# Designing a minibinder for a NIPSNAP domain-containing protein

The starting design is an 85-residue minibinder that lays two helices against a NIPSNAP domain-containing protein.

Target sequence: MIVDHRVYTIRPTRVADWVALYREKGYPLQERYLGRCLGWYVPVEGRHDQVVHLWAYEDQADRERRRAALYADPDWQAYLAEMKRADLLLTMENRILAPTDFSPVP

Starting design: GEPPSPELIARLPEAKVRAAELSDRLRRSGAEFDPDSPEYRSYYAAYQLADFGWDQGILDAAEVESLIRRYEAFSPYLRELLARN

Here is the predicted structure of the unmutated complex.
Amino acid sequence: MIVDHRVYTIRPTRVADWVALYREKGYPLQERYLGRCLGWYVPVEGRHDQVVHLWAYEDQADRERRRAALYADPDWQAYLAEMKRADLLLTMENRILAPTDFSPVP
Amino acid sequence: GEPPSPELIARLPEAKVRAAELSDRLRRSGAEFDPDSPEYRSYYAAYQLADFGWDQGILDAAEVESLIRRYEAFSPYLRELLARN
């Protein structure tokens, strides 16, 4: 099992706008195609312009196959076009992690 | 830049999956990358550009071709590492 730990930086004060669009149009498609969402978080303290989300997959090949299937969906392409017009996402970074045997969760 | 053709679009996921399969095998063998090696740095830059640009639909044809070449070039490096372990 691997975990894709993702951090998106969004235009300051616009996190709620980004999340609203994602909730309505992005997340349902990702839930259909991607692995298991372990958590999806908005800031409380720290970087108030960042969101954090984690996705579990069997392995990196499973992640790449599922992402390719998502990308091939015309609805996902329509979502990306809408997100590009909104121009709210500044940066994206991630880390591919594996749980240790002492991790209480993945 | 020029938008990628449907044929070119299909090739990038295939290259990514092949590299991921080799990387998964290497991790299962217990081998570790040197994060400062030129080979890993080149791969990681391609990985990050693909992850961001592919997910956001902003790659042009030249960028997709470059990413395919970089993923394909990483596979021999991974196979060599696997042969050592």

Binder helix 1 follows the target helix bearing Q60, E64 and A68. Binder helix 2 crosses the target's strands, placing acidic side chains near target R6, R63 and R67. All structures here are computed, so every binding effect is a prediction rather than a measurement.

Each candidate mutates the running best, initially the starting design. Mutated positions always belong to the binder.

## Candidate 1

Problem: Does the variant with D to E at position 55 lose affinity for the target?

Solution: No, predicted affinity is preserved. On helix 2, the longer glutamate keeps the salt bridges to target R6 and R67, adding a hydrogen bond to target Y8 and a backbone one to Y71. These bring no clear benefit, and the starting design stays.

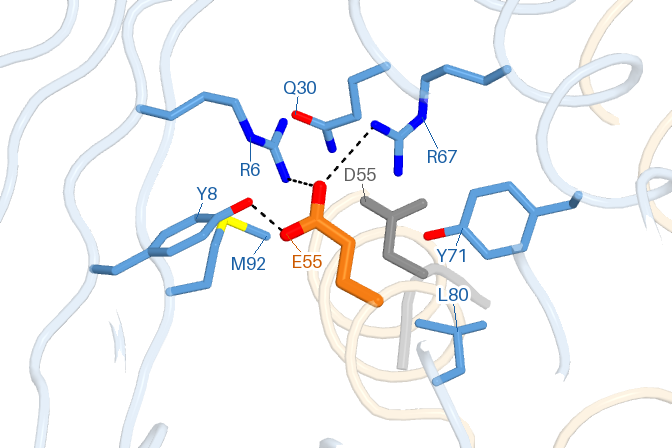
D to E at position 55, with the old side chain gray, the new one orange and target residues, including R6, Y8, R67 and Y71, blue. The close-ups each come from a single predicted structure, whose polar contacts are dashed; a bond that most other predictions lack is treated as absent in the text.

## Candidate 2

Problem: Do A to S at position 20 and E to M at position 21 sacrifice binding strength?

Solution: Yes, much predicted strength is sacrificed. On helix 1, S20 still rests on target Q60 but leaves A61, while uncharged M21 cannot keep the salt bridge to target R65. Either loss could matter, and the pair is discarded.

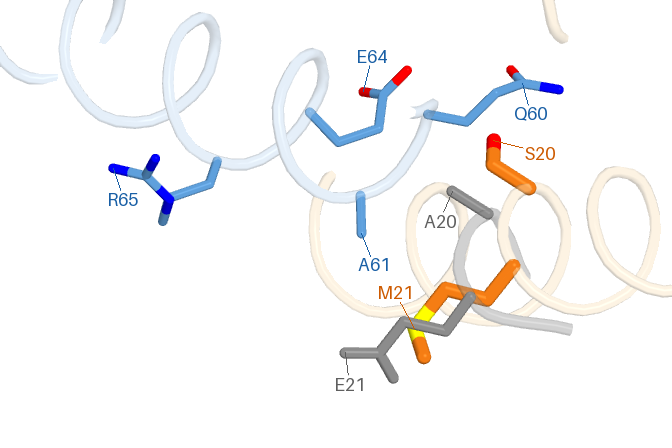
A to S at position 20 and E to M at position 21, beside target Q60, A61 and R65.

## Candidate 3

Problem: True or false: D to I at position 51 with D to E at position 55 strengthens binding.

Solution: False; predicted binding is far weaker. Binder D51 forms salt bridges with target R6, R63 and R67, whereas the variant has no reliably modelled placement. Since E55 alone is tolerated, suspicion falls on isoleucine or the combination.

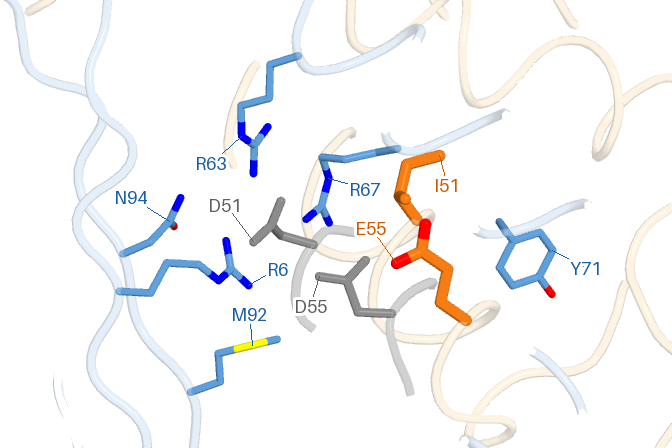
D to I at position 51 and D to E at position 55, overlaid on the earlier pose near target R6, R63 and R67.

## Candidate 4

Problem: Would V to I at position 17 and D to E at position 51 strengthen the binder's grip?

Solution: Yes, the modelled grip strengthens. Binder I17 lies against target E64 and R65 as valine does, and binder E51 keeps the arginine salt bridges despite approaching the like-charged target E64. Slightly larger side chains may fit better, though neither mutation can be credited separately. Both enter the running best.

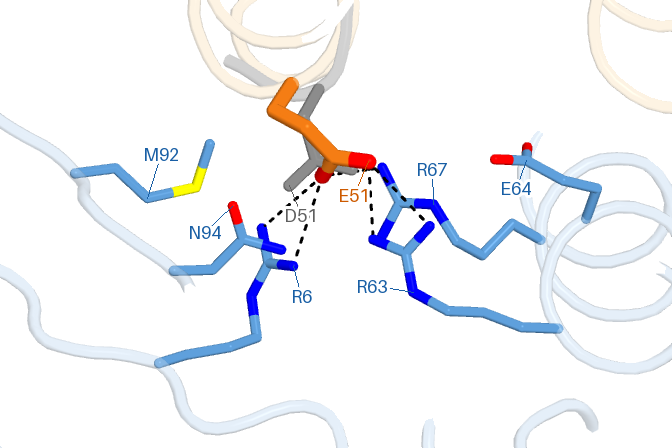
D to E at position 51, among target R6, R63, E64 and R67.

## Candidate 5

Problem: Is complex formation favoured or disfavoured by D to T at position 24 with E to T at position 51?

Solution: Strongly disfavoured, in the prediction. Binder D24 hydrogen-bonds to the backbone of target Q60 and A61, but T24 finds no lasting contact. Binder T51 trades the salt bridges for contacts with target M92, E93 and N94, and the binder shifts. Either mutation may be responsible; neither is kept.

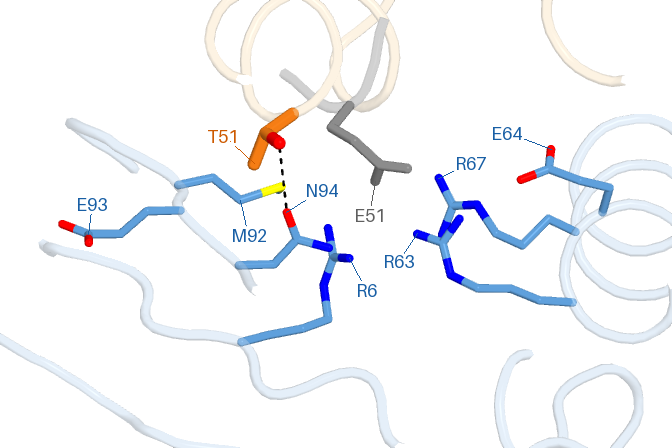
E to T at position 51, with target R6, R63, R67, M92 and N94.

## Candidate 6

Problem: What is the expected effect of W to Y at position 54 on binding?

Solution: Essentially none is expected. Either ring on helix 2 leans against target Y71, suggesting that tryptophan's extra bulk is dispensable. The running best keeps W54.

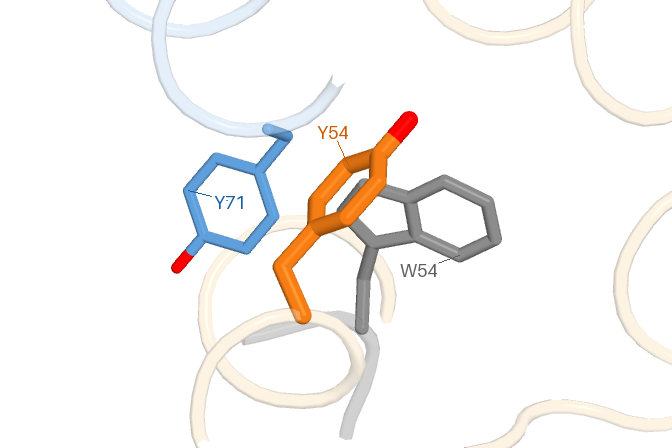
W to Y at position 54, next to target Y71.

## Candidate 7

Problem: Does the variant with I to R at position 17 lose affinity?

Solution: Yes, predicted affinity drops sharply. Isoleucine nestles against target E64 and R65, whereas arginine only grazes them, and binder E21 loses its salt bridge to target R65. This spot appears to suit a compact hydrophobic group despite its charged surroundings, so I17 stays.

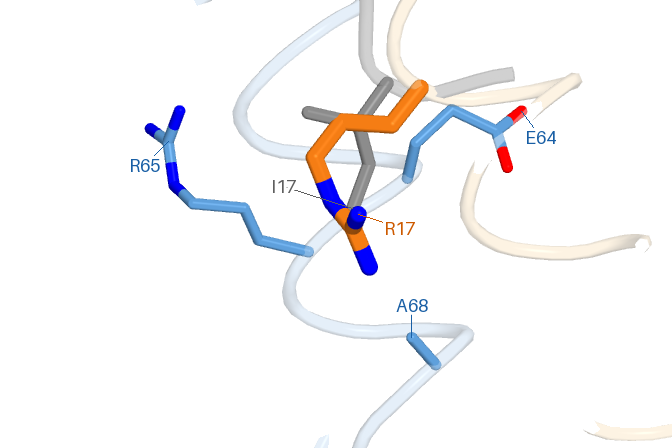
I to R at position 17, facing target E64, R65 and A68.

## Candidate 8

Problem: Does A to G at position 20 sacrifice binding strength?

Solution: Yes, computed strength falls. Alanine's methyl group fits against target Q60, A61 and E64, while glycine hardly reaches that surface. Lost packing is a likely cause, perhaps alongside glycine's poor helix propensity. Alanine is retained.

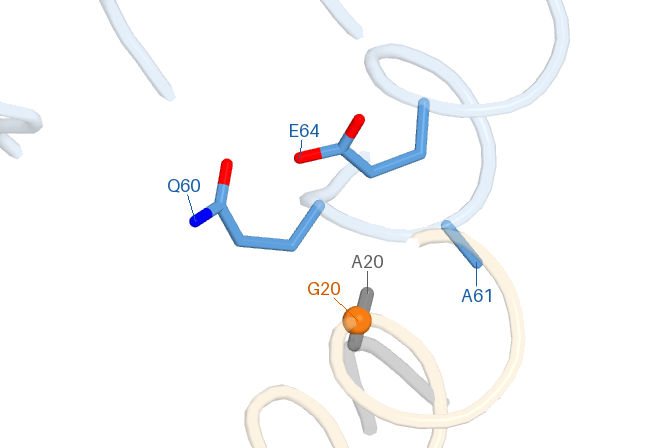
A to G at position 20, opposite target Q60, A61 and E64.

## Candidate 9

Problem: True or false: E to L at position 51 strengthens binding.

Solution: False; predicted binding is essentially unchanged. Leucine gives up the arginine salt bridges and settles against target M92, E93 and N94, so packing can apparently substitute for charge. The isoleucine and threonine tried earlier branch close to the backbone, which may suit this helix less, although both come with other mutations. E51 stays in the running best.

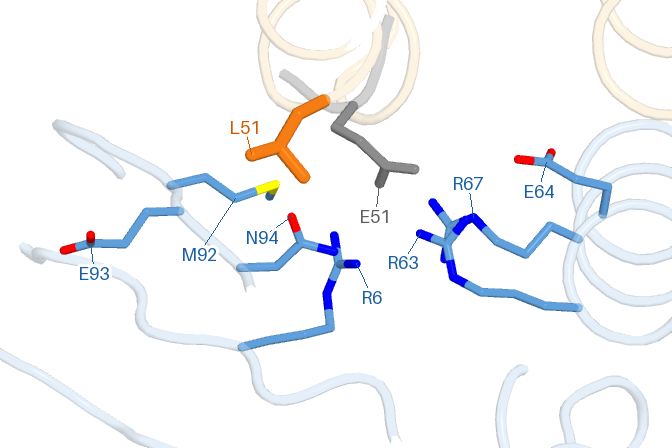
E to L at position 51, with target R6, R63, R67, M92, E93 and N94.

## Candidate 10

Problem: Would S to D at position 23 and R to D at position 27 strengthen the grip?

Solution: No, the predicted grip weakens greatly. Beforehand, binder S23 hydrogen-bonds to target Q60 and binder R27 brushes target A98; afterwards, no dependable arrangement emerges. Added negative charge on helix 1 might repel target D59, but there are no contacts to confirm this. Both mutations are dropped.

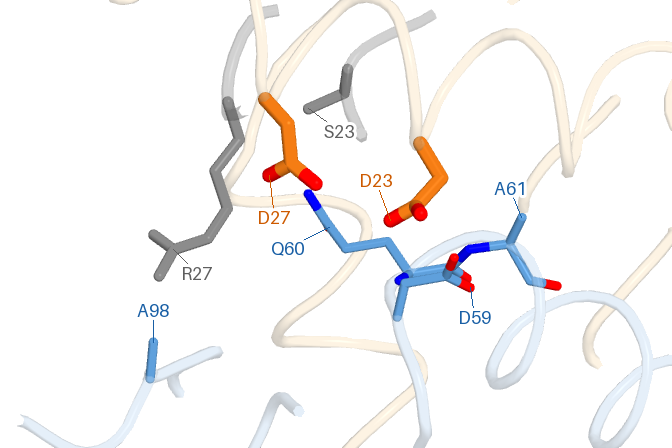
S to D at position 23 and R to D at position 27, overlaid on the earlier pose near target D59, Q60 and A98.

## Candidate 11

Problem: Is complex formation favoured or disfavoured by Y to L at position 47 with F to W at position 52?

Solution: It is predicted to be heavily disfavoured. In the running best, Y47 hydrogen-bonds to target N94 and F52 covers target L90, T91 and M92. The variant cannot be placed with confidence and is set aside. Leucine lacks a hydrogen-bonding side chain and tryptophan may crowd the strand, but these remain untested explanations.

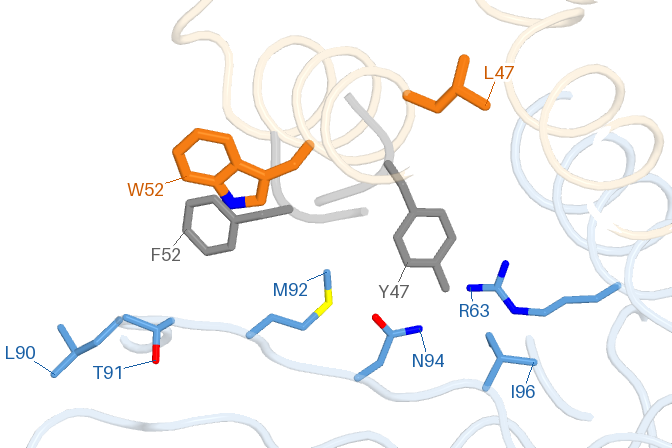
Y to L at position 47 and F to W at position 52, overlaid on the earlier pose by target T91, M92 and N94.

## Candidate 12

Problem: What effect on binding is expected from D to E at position 55 with Q to A at position 56?

Solution: Little or none is expected. Binder E55 preserves the salt bridges to target R6 and R67, while A56 largely withdraws from target L89. Glutamine's packing there seems to contribute little, and the running best stands.

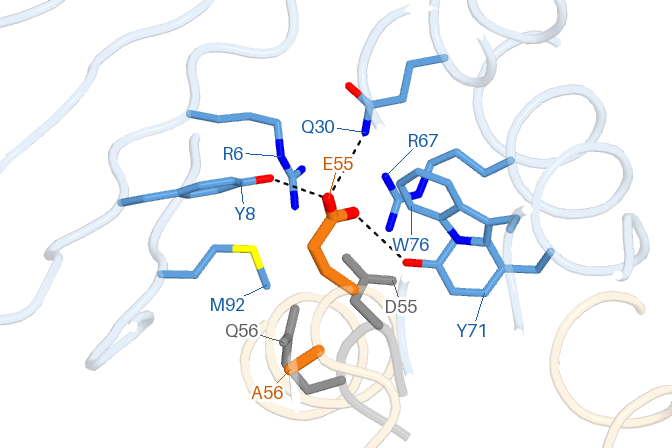
D to E at position 55 and Q to A at position 56, with target R6, R67, Y71 and M92.

## Candidate 13

Problem: Does the variant with D to A at position 24 and Y to I at position 47 lose affinity?

Solution: Yes, a large loss is predicted. Neither new side chain holds a stable contact, so the hydrogen bonds to target N94 and the Q60 and A61 backbone disappear. Those bonds plausibly anchor the two binder helices, though their shares cannot be separated. D24 and Y47 remain.

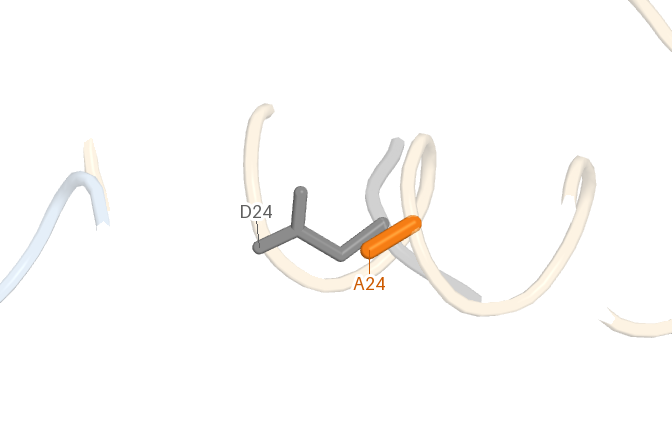
D to A at position 24, with the old binder overlaid on the new pose.

## Candidate 14

Problem: Does P to F at position 13 sacrifice binding strength?

Solution: No, predicted strength improves. On helix 1, proline meets only target A68, while phenylalanine spans target R67, A68 and Y71. The broad ring probably buries more surface, and F13 joins the running best.

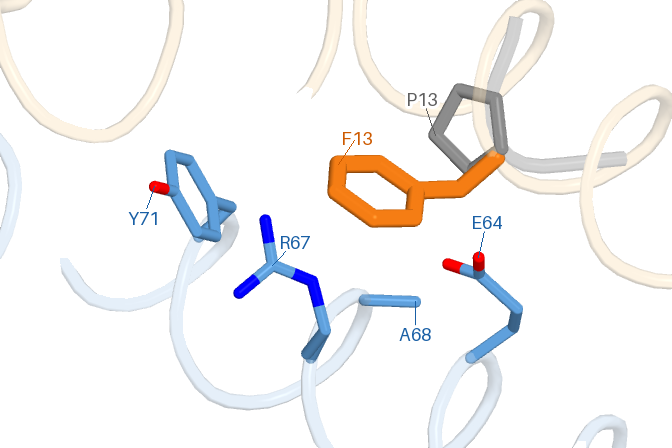
P to F at position 13, alongside target R67, A68 and Y71.

## Candidate 15

Problem: True or false: Y to R at position 47 strengthens binding.

Solution: False; modelled binding stays about level. Arginine maintains the hydrogen bond to target N94, although it sits near the like-charged target R63. That bond may matter more than the aromatic ring. Tyrosine is kept.

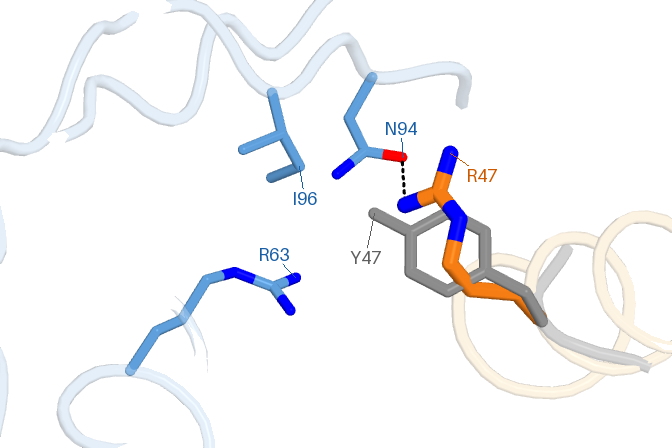
Y to R at position 47, near target R63, N94 and I96.

## Candidate 16

Problem: Would W to I at position 54 and G to L at position 57 strengthen the grip?

Solution: Yes, predicted binding strengthens. Binder I54 maintains the contact with target Y71. In the loop after helix 2, glycine only skims target K84, whereas leucine presses against L80, A81 and K84. This added packing is a plausible cause, though neither mutation is tested alone. Both are carried forward.

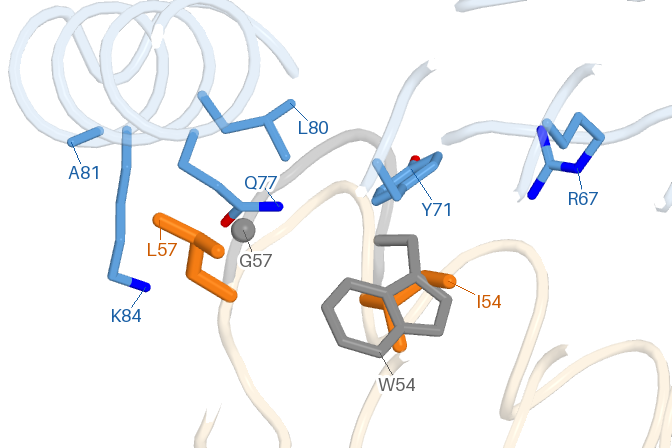
W to I at position 54 and G to L at position 57, with target Y71, L80, A81 and K84.

## What the target wants

Candidate 16 is the overall best, predicted to bind far better than the start. It carries the new residues F13, I17, E51, I54 and L57.

Final design: GEPPSPELIARLFEAKIRAAELSDRLRRSGAEFDPDSPEYRSYYAAYQLAEFGIDQLILDAAEVESLIRRYEAFSPYLRELLARN

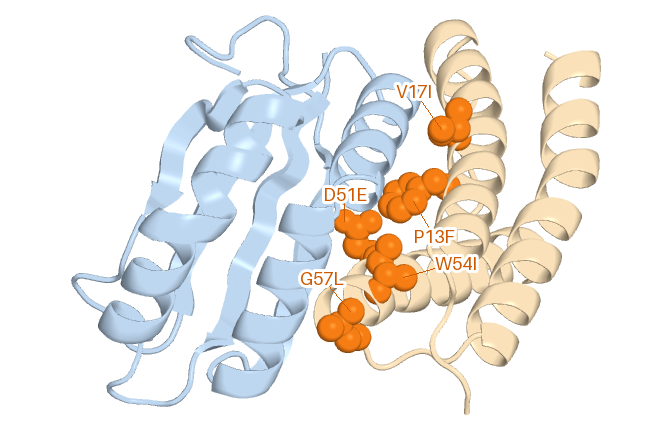
The final complex, with the target pale blue, the binder pale orange and side chains that differ from the start as orange spheres.

On binder helix 1, the predictions favour an aromatic ring at 13, a compact hydrophobic residue at 17 and alanine at 20. They also favour keeping E21, S23 and D24 for polar contacts, although that evidence comes from paired mutations.

On helix 2, they favour a hydrogen-bonding partner for target N94 at 47, glutamate or leucine at 51, the existing phenylalanine at 52 and an acid at 55 facing target R6. Positions 54 and 56 appear tolerant, and leucine at 57, tested together with I54, extends the packing.

The predictions argue against arginine at 17 and glycine at 20. Less certainly, they discourage isoleucine or threonine at 51, aspartates at both 23 and 27, and removing the hydrogen bonds made by positions 24 and 47.